# A nanobody against an IPT/TIG domain protein, substitution by substitution

The starting design is a nanobody that lays its CDR3 loop along a strand of its target, an IPT/TIG domain-containing protein from Candidatus Nitrosotalea sp. TS. Every structure and outcome here is a model's prediction, and experiments might tell a different story.

The target sequence: MTIQLDKSPPIYSTGSLVQISGTGAGQQVGVIISILASNSTLVTLDIQSTNRGDYSTEWLVPTSFSTGSYTVQVKTIVGTITTPITIQ

The starting nanobody: QVQLVESGGGSVQAGGSLRLSCAASGRTSSIDQVAWFRQAPGKERENVAVISISSGSTYYAESVKGRFTISRDNAKNTVYLQMNSLKPEDTAVYYCAASVILGRTGNNLYNKLYWGQGTQVTVSS

A model of the two together, with the target as the first chain:
Amino acid sequence: MTIQLDKSPPIYSTGSLVQISGTGAGQQVGVIISILASNSTLVTLDIQSTNRGDYSTEWLVPTSFSTGSYTVQVKTIVGTITTPITIQ
Amino acid sequence: QVQLVESGGGSVQAGGSLRLSCAASGRTSSIDQVAWFRQAPGKERENVAVISISSGSTYYAESVKGRFTISRDNAKNTVYLQMNSLKPEDTAVYYCAASVILGRTGNNLYNKLYWGQGTQVTVSS
């Protein structure tokens, strides 16, 4: 299972759109995408994977979102993968 | 659960003005933020402006600062984009998007983004 963000390095401002995608999630399964701060979940996106096990969604960073380092977590029946994201 | 309809697009000469509207219907009390995006032919979709519905806080792309103004009318469930001093480079399909909070567990906000169908803006030199 993979995870990709549309920017490299993954640095986003408040008000910007984050595109989150990946492969190998399992076919037509629930995909739970979370924005984590330390041990706290701040945002959850609940979507479904395709016939081919791909997933794609977008997150609009709130204008009031605190700057800092966060983790994007993708969890499916296949497993869990994370990648860092920076909001500035 | 939320539907968005853009209007106000059209053709205008460079230096002119247009006002776009994004009318929301459905479960509009759950809308957190509304954004305008645009996509020119052969280009990626880009953020233009964002407004927080509850606070009124705004964000503008650098290319439109001082020329475009995003505003809200919460009584009408409508967000506006006033576009002044238009340039040919502003030619694009403009989309509104709404970030909706579907639910909350502690600090965790269950979020979904809804898109409108788009409205064409054409600026001729």

Residues are numbered sequentially along each chain, without an antibody numbering scheme. In CDR3, Asn108, Leu109 and Asn111 make backbone hydrogen bonds with the target's Thr41, Leu42 and Thr44, while Leu113 rests on the target's Leu60. Gln33 in CDR1 reaches the target's Pro62–Thr63 loop, and Val50 and Tyr59 in CDR2 meet the target's Gly15. From the framework, Phe37 and Trp115 cover the target's Leu17.

Each round modifies the baseline, meaning the best design so far, and is compared with it.

## The Thr63 loop and the CDR3 strand

What happens when p.Gln33Asp in CDR1 is paired with p.Tyr59Thr in CDR2? The pair scores above the start and becomes the baseline. Gln33 lies against the target's Pro62 and hydrogen-bonds to the Thr63 backbone. The shorter Asp33 keeps that bond and gives up Pro62 for a second bond and close contact with Thr63, whose hydroxyl is a natural partner for a carboxylate. Thr59 loses the tyrosine's contact with the target's Gly15. This round alone cannot divide the credit.

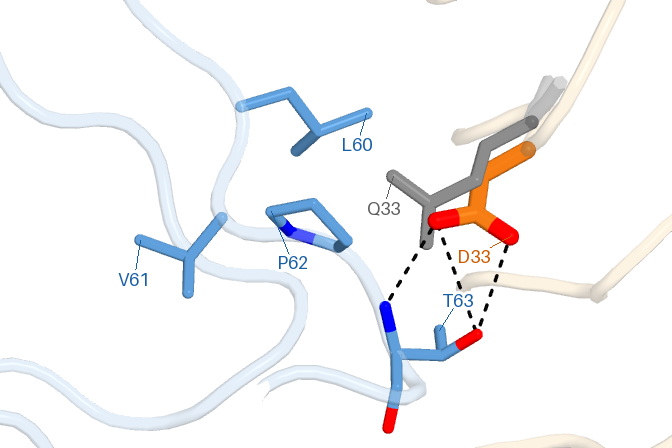
The p.Gln33Asp site beside target residues Leu60 to Thr63, with the old side chain gray, the new one orange and the target's residues blue. Each close-up shows one of several predicted models, with close polar atoms joined by dashes; some don't hold up in repeat predictions, and the text doesn't count them.

Does p.Leu109Ile in CDR3 make a difference? It scores level with the baseline and is not kept. Both residues bond to the target's Leu42 and Thr44 through the main chain, which probably leaves the side chain's branching with little to do.

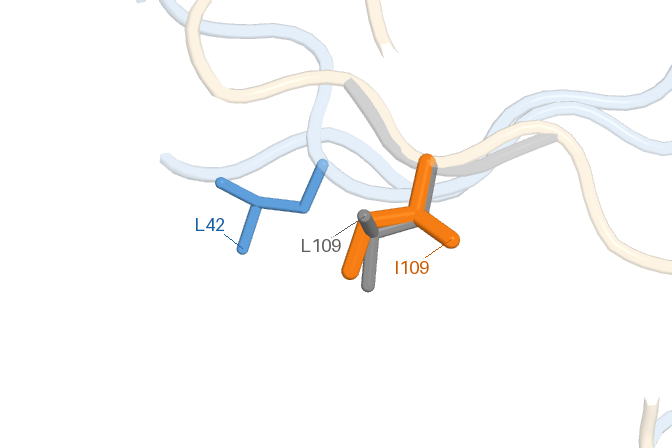
The p.Leu109Ile substitution next to the target's Leu42.

How about p.Asn111Tyr, two residues along? This one scores above the baseline and joins Asp33 and Thr59 in the new one. Asn111 offers only a backbone bond to the target's Thr44. Tyr111 preserves it and adds a ring against the target's Val43 and Pro62. Covering these nonpolar side chains, one on a strand and one in a loop, is the likely source of the gain.

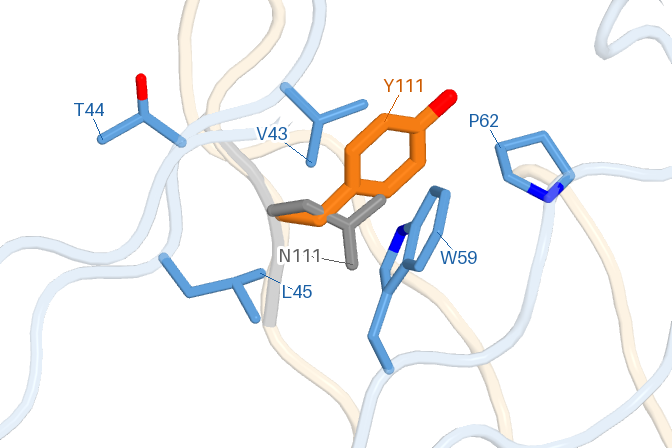
The p.Asn111Tyr substitution among the target's Val43, Thr44, Leu45, Trp59 and Pro62.

## Around the target's Leu60

What do p.Val50Leu in CDR2 and p.Leu113Lys in CDR3 do together? They score far below the baseline and are dropped. Val50 normally touches the target's Gly15, and Leu113 sits on the target's Glu58 and Leu60, but the variant has no reliable placement from which to read new contacts. A charge beside Leu60 may be costly even with a glutamate nearby, though the extra bulk at 50 could also contribute.

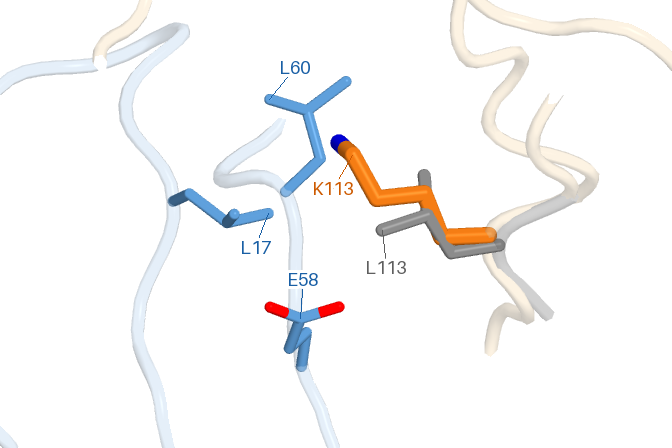
The p.Leu113Lys variant laid onto the earlier design's pose, with the target's Leu17, Glu58 and Leu60.

What follows from p.Ser99Gly, near the start of CDR3? The design scores below the baseline, so serine stays. Ser99 nestles against the target's Leu60, whereas glycine makes no lasting contact. The binder's Tyr111 also trades the target's Pro62 for Leu45, Trp59 and the Leu60 backbone. Even a small side chain here may help hold its neighbors in place.

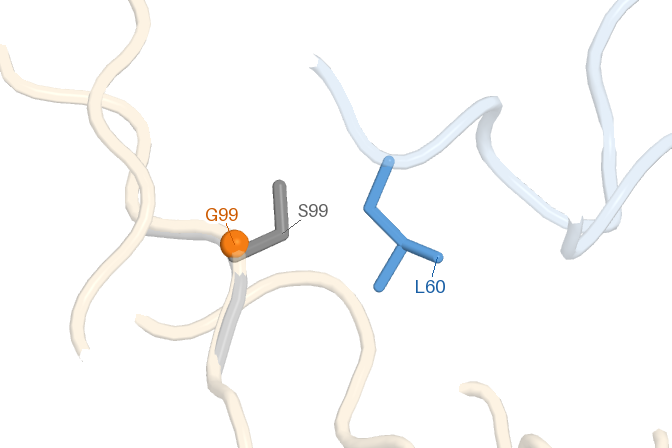
The p.Ser99Gly substitution beside the target's Leu60.

How does the combination of p.Asp33Ser and p.Val50Ile fare? It also scores below the baseline and is set aside. Ile50 extends the valine's reach from the target's Gly15 to Leu60 and Thr63, but Ser33 only grazes Leu60 and makes neither of the aspartate's bonds to Thr63. The added nonpolar contact may not make up for those bonds.

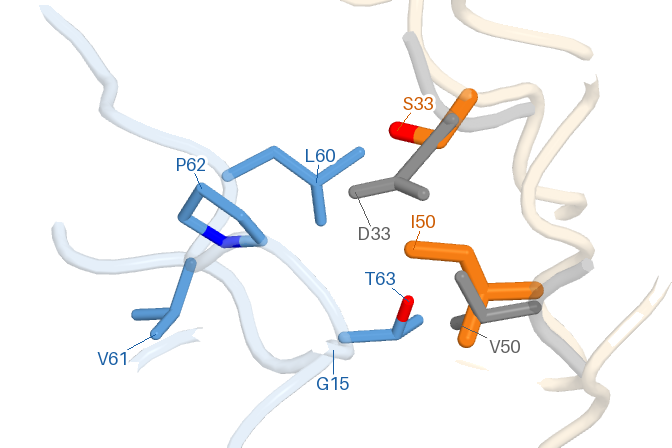
The p.Val50Ile and p.Asp33Ser substitutions with the target's Gly15 and Leu60 to Thr63.

## CDR3 and CDR1 across the two strands

What comes of two acidic substitutions in CDR3, p.Ser99Glu and p.Asn108Asp? The result scores below the baseline, and neither is kept. Glu99 still touches the target's Leu60 and adds a bond to its backbone. Asp108 reproduces the asparagine's contacts with the target's Thr41 and Thr44. The contacts do not explain the drop, although partly burying new charges could carry a cost.

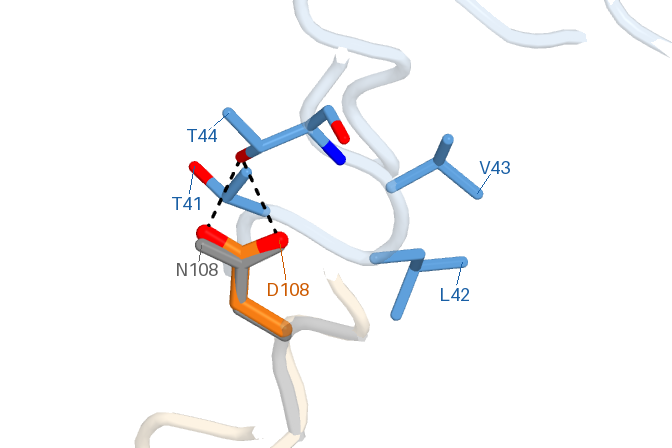
The p.Asn108Asp substitution alongside target residues Thr41 to Thr44.

Does a ring at 109, from p.Leu109Phe, change anything? It scores about even with the baseline, which keeps its leucine. The backbone bonds to the target's Leu42 and Thr44 persist, and the larger side chain finds no additional partner.

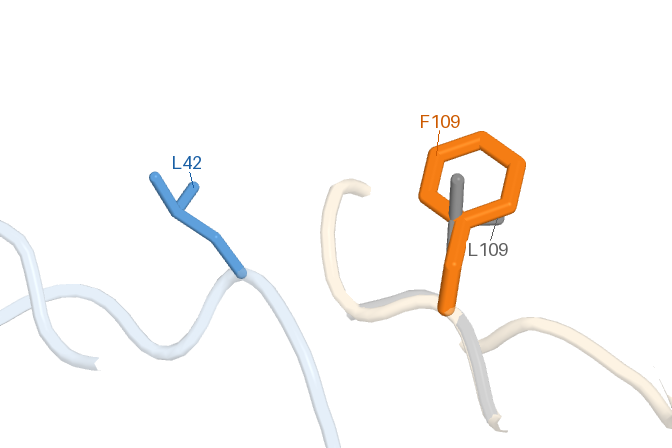
The p.Leu109Phe substitution near the target's Leu42.

Where do two glutamines, p.Asp33Gln and p.Tyr111Gln, leave the design? They leave it scoring far below the baseline, and both are discarded. Gln33 bonds to the backbone of the target's Leu60, Val61 and Thr63 but loses the aspartate's second bond to Thr63. Gln111 keeps the target's Val43 and Thr44 and bonds to Trp59, yet no longer covers Pro62. These new hydrogen bonds seem a poor exchange for what the aspartate and the ring provide.

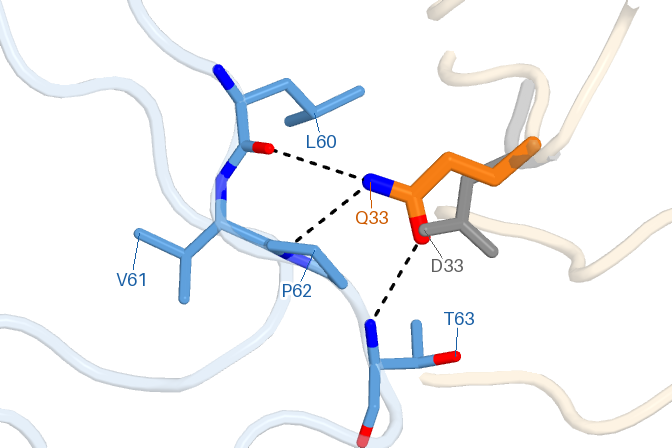
The p.Asp33Gln substitution facing target residues Leu60 to Thr63.

And if CDR3 takes opposite charges, with p.Leu109Lys and p.Leu113Asp? This variant scores far below the baseline too and goes no further. The model cannot settle on a pose, so neither Leu109's backbone pairing nor Leu113's contacts can be traced into it. Asp113 is the likelier cause, since it would replace a nonpolar contact with a negative charge near the target's Glu58, but the two effects are not separated.

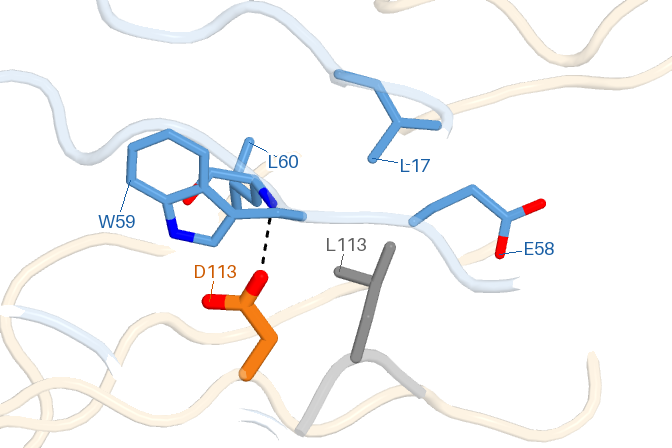
The p.Leu113Asp substitution with the target's Leu17, Glu58, Trp59 and Leu60.

What about p.Asp32Val in CDR1 with p.Asn107Ile in CDR3? The pair scores much like the baseline and is not adopted. Val32 loses the aspartate's faint contact with the target's Pro62. Asn107 only brushes the target's Ser40 to Leu42, while Ile107 settles onto Leu42. Either these peripheral contacts count for little or their effects cancel.

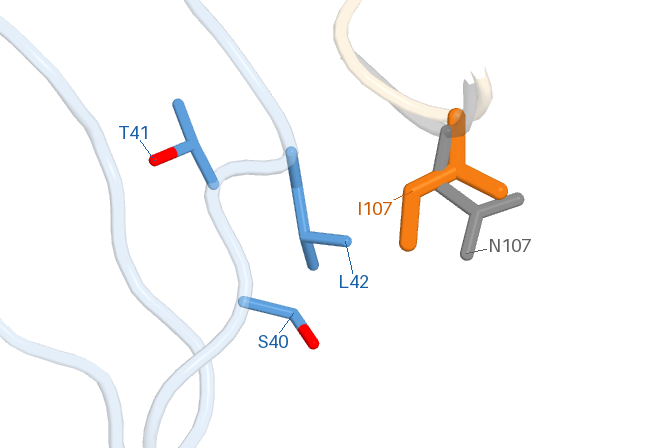
The p.Asn107Ile substitution by the target's Ser40, Thr41 and Leu42.

How do p.Asp33Leu and p.Leu109Met compare? Together they score below the baseline, which stands. Met109 retains the usual backbone bonds. Leu33 leans on the target's Leu60 and Pro62 but has no polar group for Thr63, and the binder's Ala35 loses touch with Leu60. The missing bonds to Thr63 are a plausible reason.

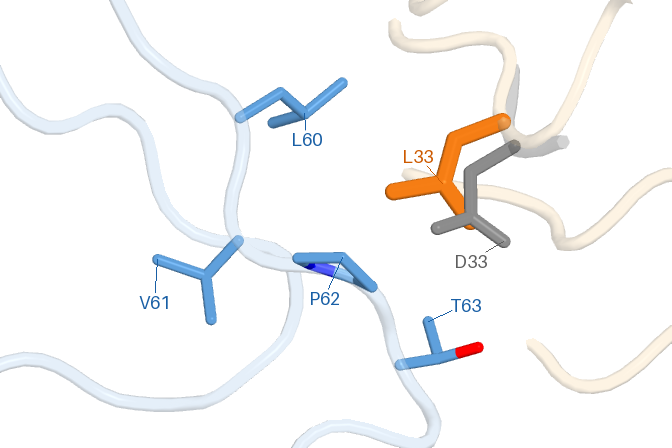
The p.Asp33Leu substitution against target residues Leu60 to Thr63.

What is the effect of p.Asn108Gly by itself? It scores below the baseline, so asparagine remains. Asn108 rests on the target's Thr41 and makes two hydrogen bonds with Thr44, while glycine manages only a backbone bond to Thr41. The amide probably helps fasten CDR3 to this strand, and glycine may also loosen the loop.

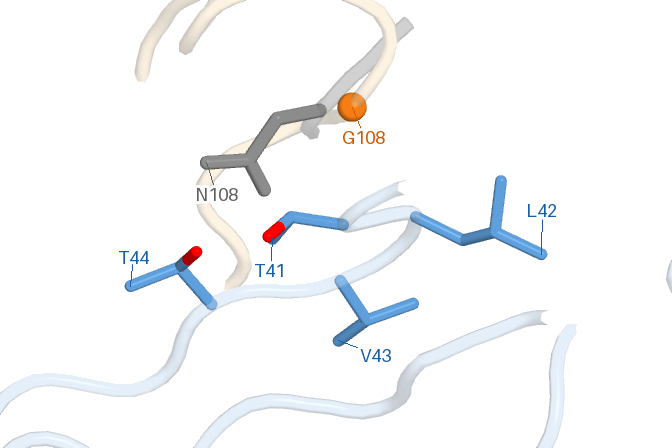
The p.Asn108Gly substitution beside target residues Thr41 to Thr44.

## From Gly15 to Pro62

How does p.Val50Tyr do alongside p.Tyr110Glu in CDR3? The two score below the baseline and are left behind. Tyr50 spreads from the target's Gly15 to Leu60 and Thr63 and bonds to the Thr63 backbone, while the binder's Asp33 loses all contact with that threonine. Glu110 touches the target's Thr44 as the tyrosine does, but brings a negative charge close to the target's Asp46. Displacement, repulsion or both could be responsible.

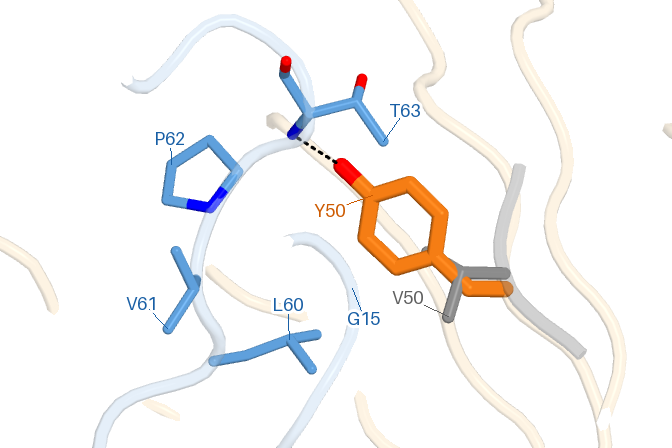
The p.Val50Tyr substitution with the target's Gly15 and Leu60 to Thr63.

What does p.Leu113Ser do alone? It scores far below the baseline, and leucine stays. No dependable pose emerges once the side chain lying on the target's Glu58 and Leu60 becomes small and polar. With no second substitution involved, this points to Leu113 as a nonpolar anchor, and its loss could account for both earlier results at this position.

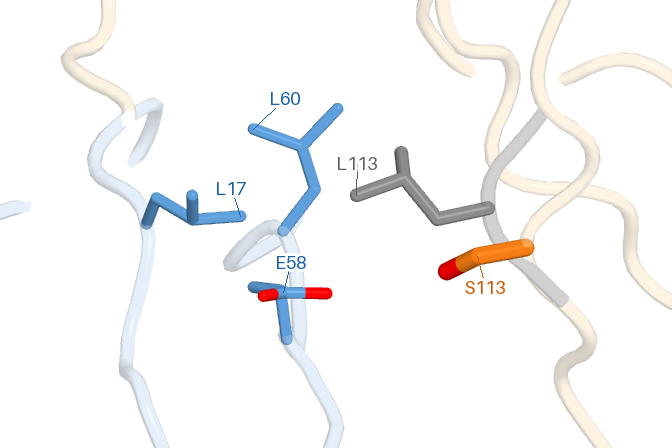
The p.Leu113Ser substitution near the target's Leu17, Glu58 and Leu60.

What happens with p.Asp32Asn and p.Val50Gly? The design scores below the baseline and is not carried forward. Asn32 skims the target's Pro62 just as aspartate does. Gly50 gives up the valine's contact with the target's Gly15 and hardly reaches Thr63, while the binder's Asp33 shifts its packing from Thr63 to Pro62. A gap left by the valine is a reasonable guess at the cause.

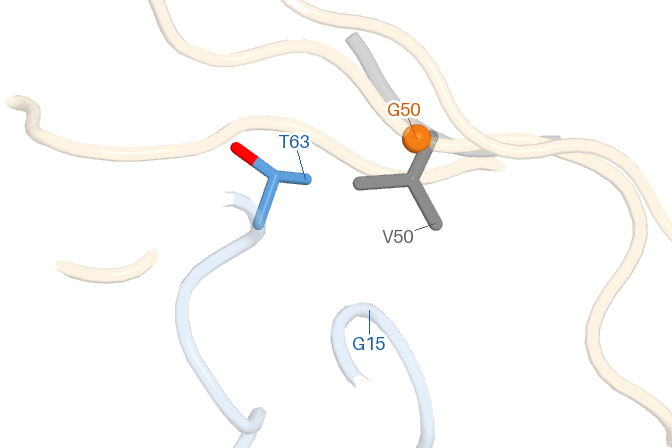
The p.Val50Gly substitution with the target's Gly15 and Thr63.

What if p.Asp33Gln restores the starting residue and nothing else changes? The reversion scores below the baseline, so Asp33 is retained. Glutamine returns to the target's Pro62 and keeps only the backbone bond to Thr63. This isolates a benefit of aspartate, probably its closer hold on the threonine. The drop is smaller than when p.Tyr111Gln accompanies it, suggesting that losing the ring has its own cost.

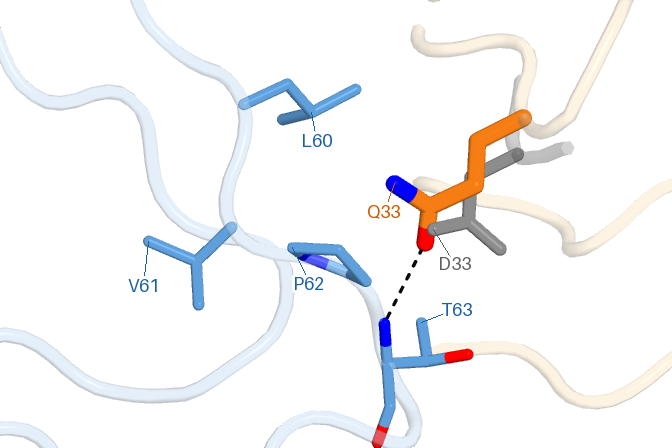
The p.Asp33Gln substitution next to target residues Leu60 to Thr63.

Does removing a hydroxyl with p.Tyr111Phe matter? The variant scores on a par with the baseline, and tyrosine keeps its place. Phenylalanine covers the target's Val43 and Pro62 and makes the same backbone bond to Thr44, so the ring appears to be the useful part.

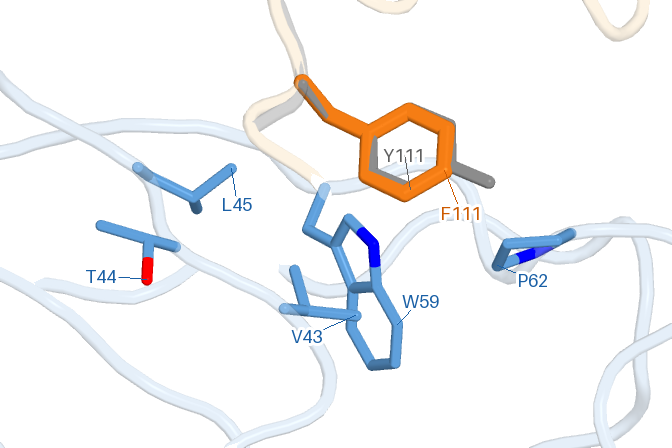
The p.Tyr111Phe substitution amid the target's Val43, Thr44, Leu45, Trp59 and Pro62.

How does p.Asn108Gly fare when joined by p.Leu113Phe? The combination scores far below the baseline and is dropped. The model finds no convincing pose to compare with Asn108's bonds to the target's Thr44 or Leu113's seat on Leu60. Gly108 alone costs less, so phenylalanine probably adds to the damage, hinting that position 113 needs leucine's shape as well as its nonpolar character.

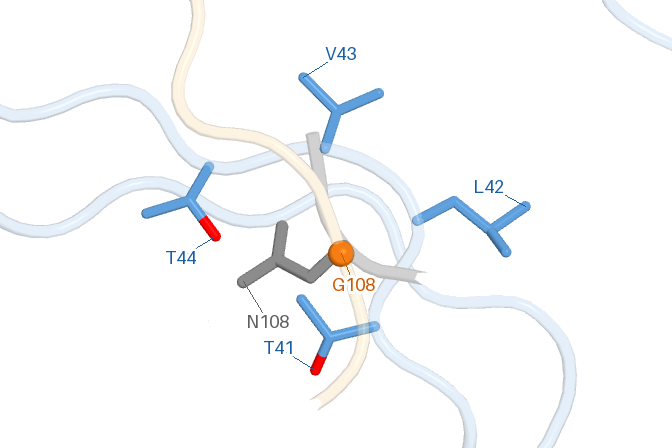
The p.Asn108Gly substitution along target residues Thr41 to Thr44.

## The whole interface

The best design is the one from the third round, carrying p.Gln33Asp, p.Tyr59Thr and p.Asn111Tyr. It scores far above the start, and its interface is predicted with confidence.

The final nanobody: QVQLVESGGGSVQAGGSLRLSCAASGRTSSIDDVAWFRQAPGKERENVAVISISSGSTTYAESVKGRFTISRDNAKNTVYLQMNSLKPEDTAVYYCAASVILGRTGNNLYYKLYWGQGTQVTVSS

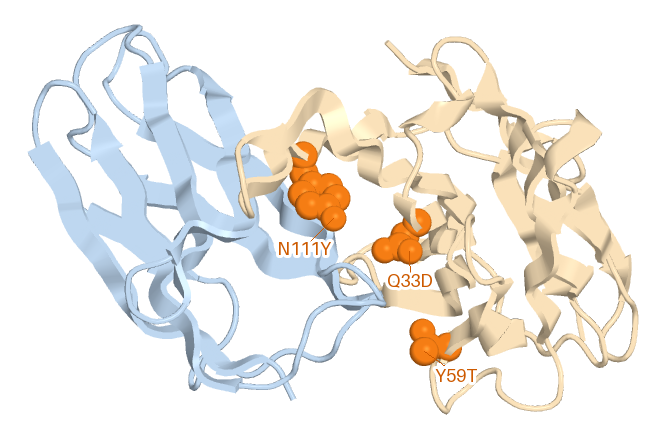
The final complex, with the target pale blue, the binder pale orange and the side chains that differ from the start as orange spheres.

The predictions favor a binder that pairs its CDR3 backbone with the target's Leu42 and Thr44 and covers the nonpolar surface nearby. That means leucine at 113 on the target's Leu60, serine rather than glycine at 99, and tyrosine or phenylalanine at 111 across the target's Val43 and Pro62. The target's threonines suit short polar side chains, with Asp33 at Thr63 and Asn108 at Thr44. Framework contacts, never varied here, complete the site: Phe37 and Trp115 cover the target's Leu17, and Arg45 forms a salt bridge with the target's Glu58.

Position 109 accepts leucine, isoleucine or phenylalanine alike. Valine is the safest choice at 50, although its alternatives appear only in pairs, and Thr59 has no demonstrated benefit of its own. The predictions argue against replacing Leu113, putting glycine at 99 or 108, and giving up Asp33's hold on the target's Thr63. More tentatively, they also discourage an acidic side chain near the target's Asp46 or Glu58.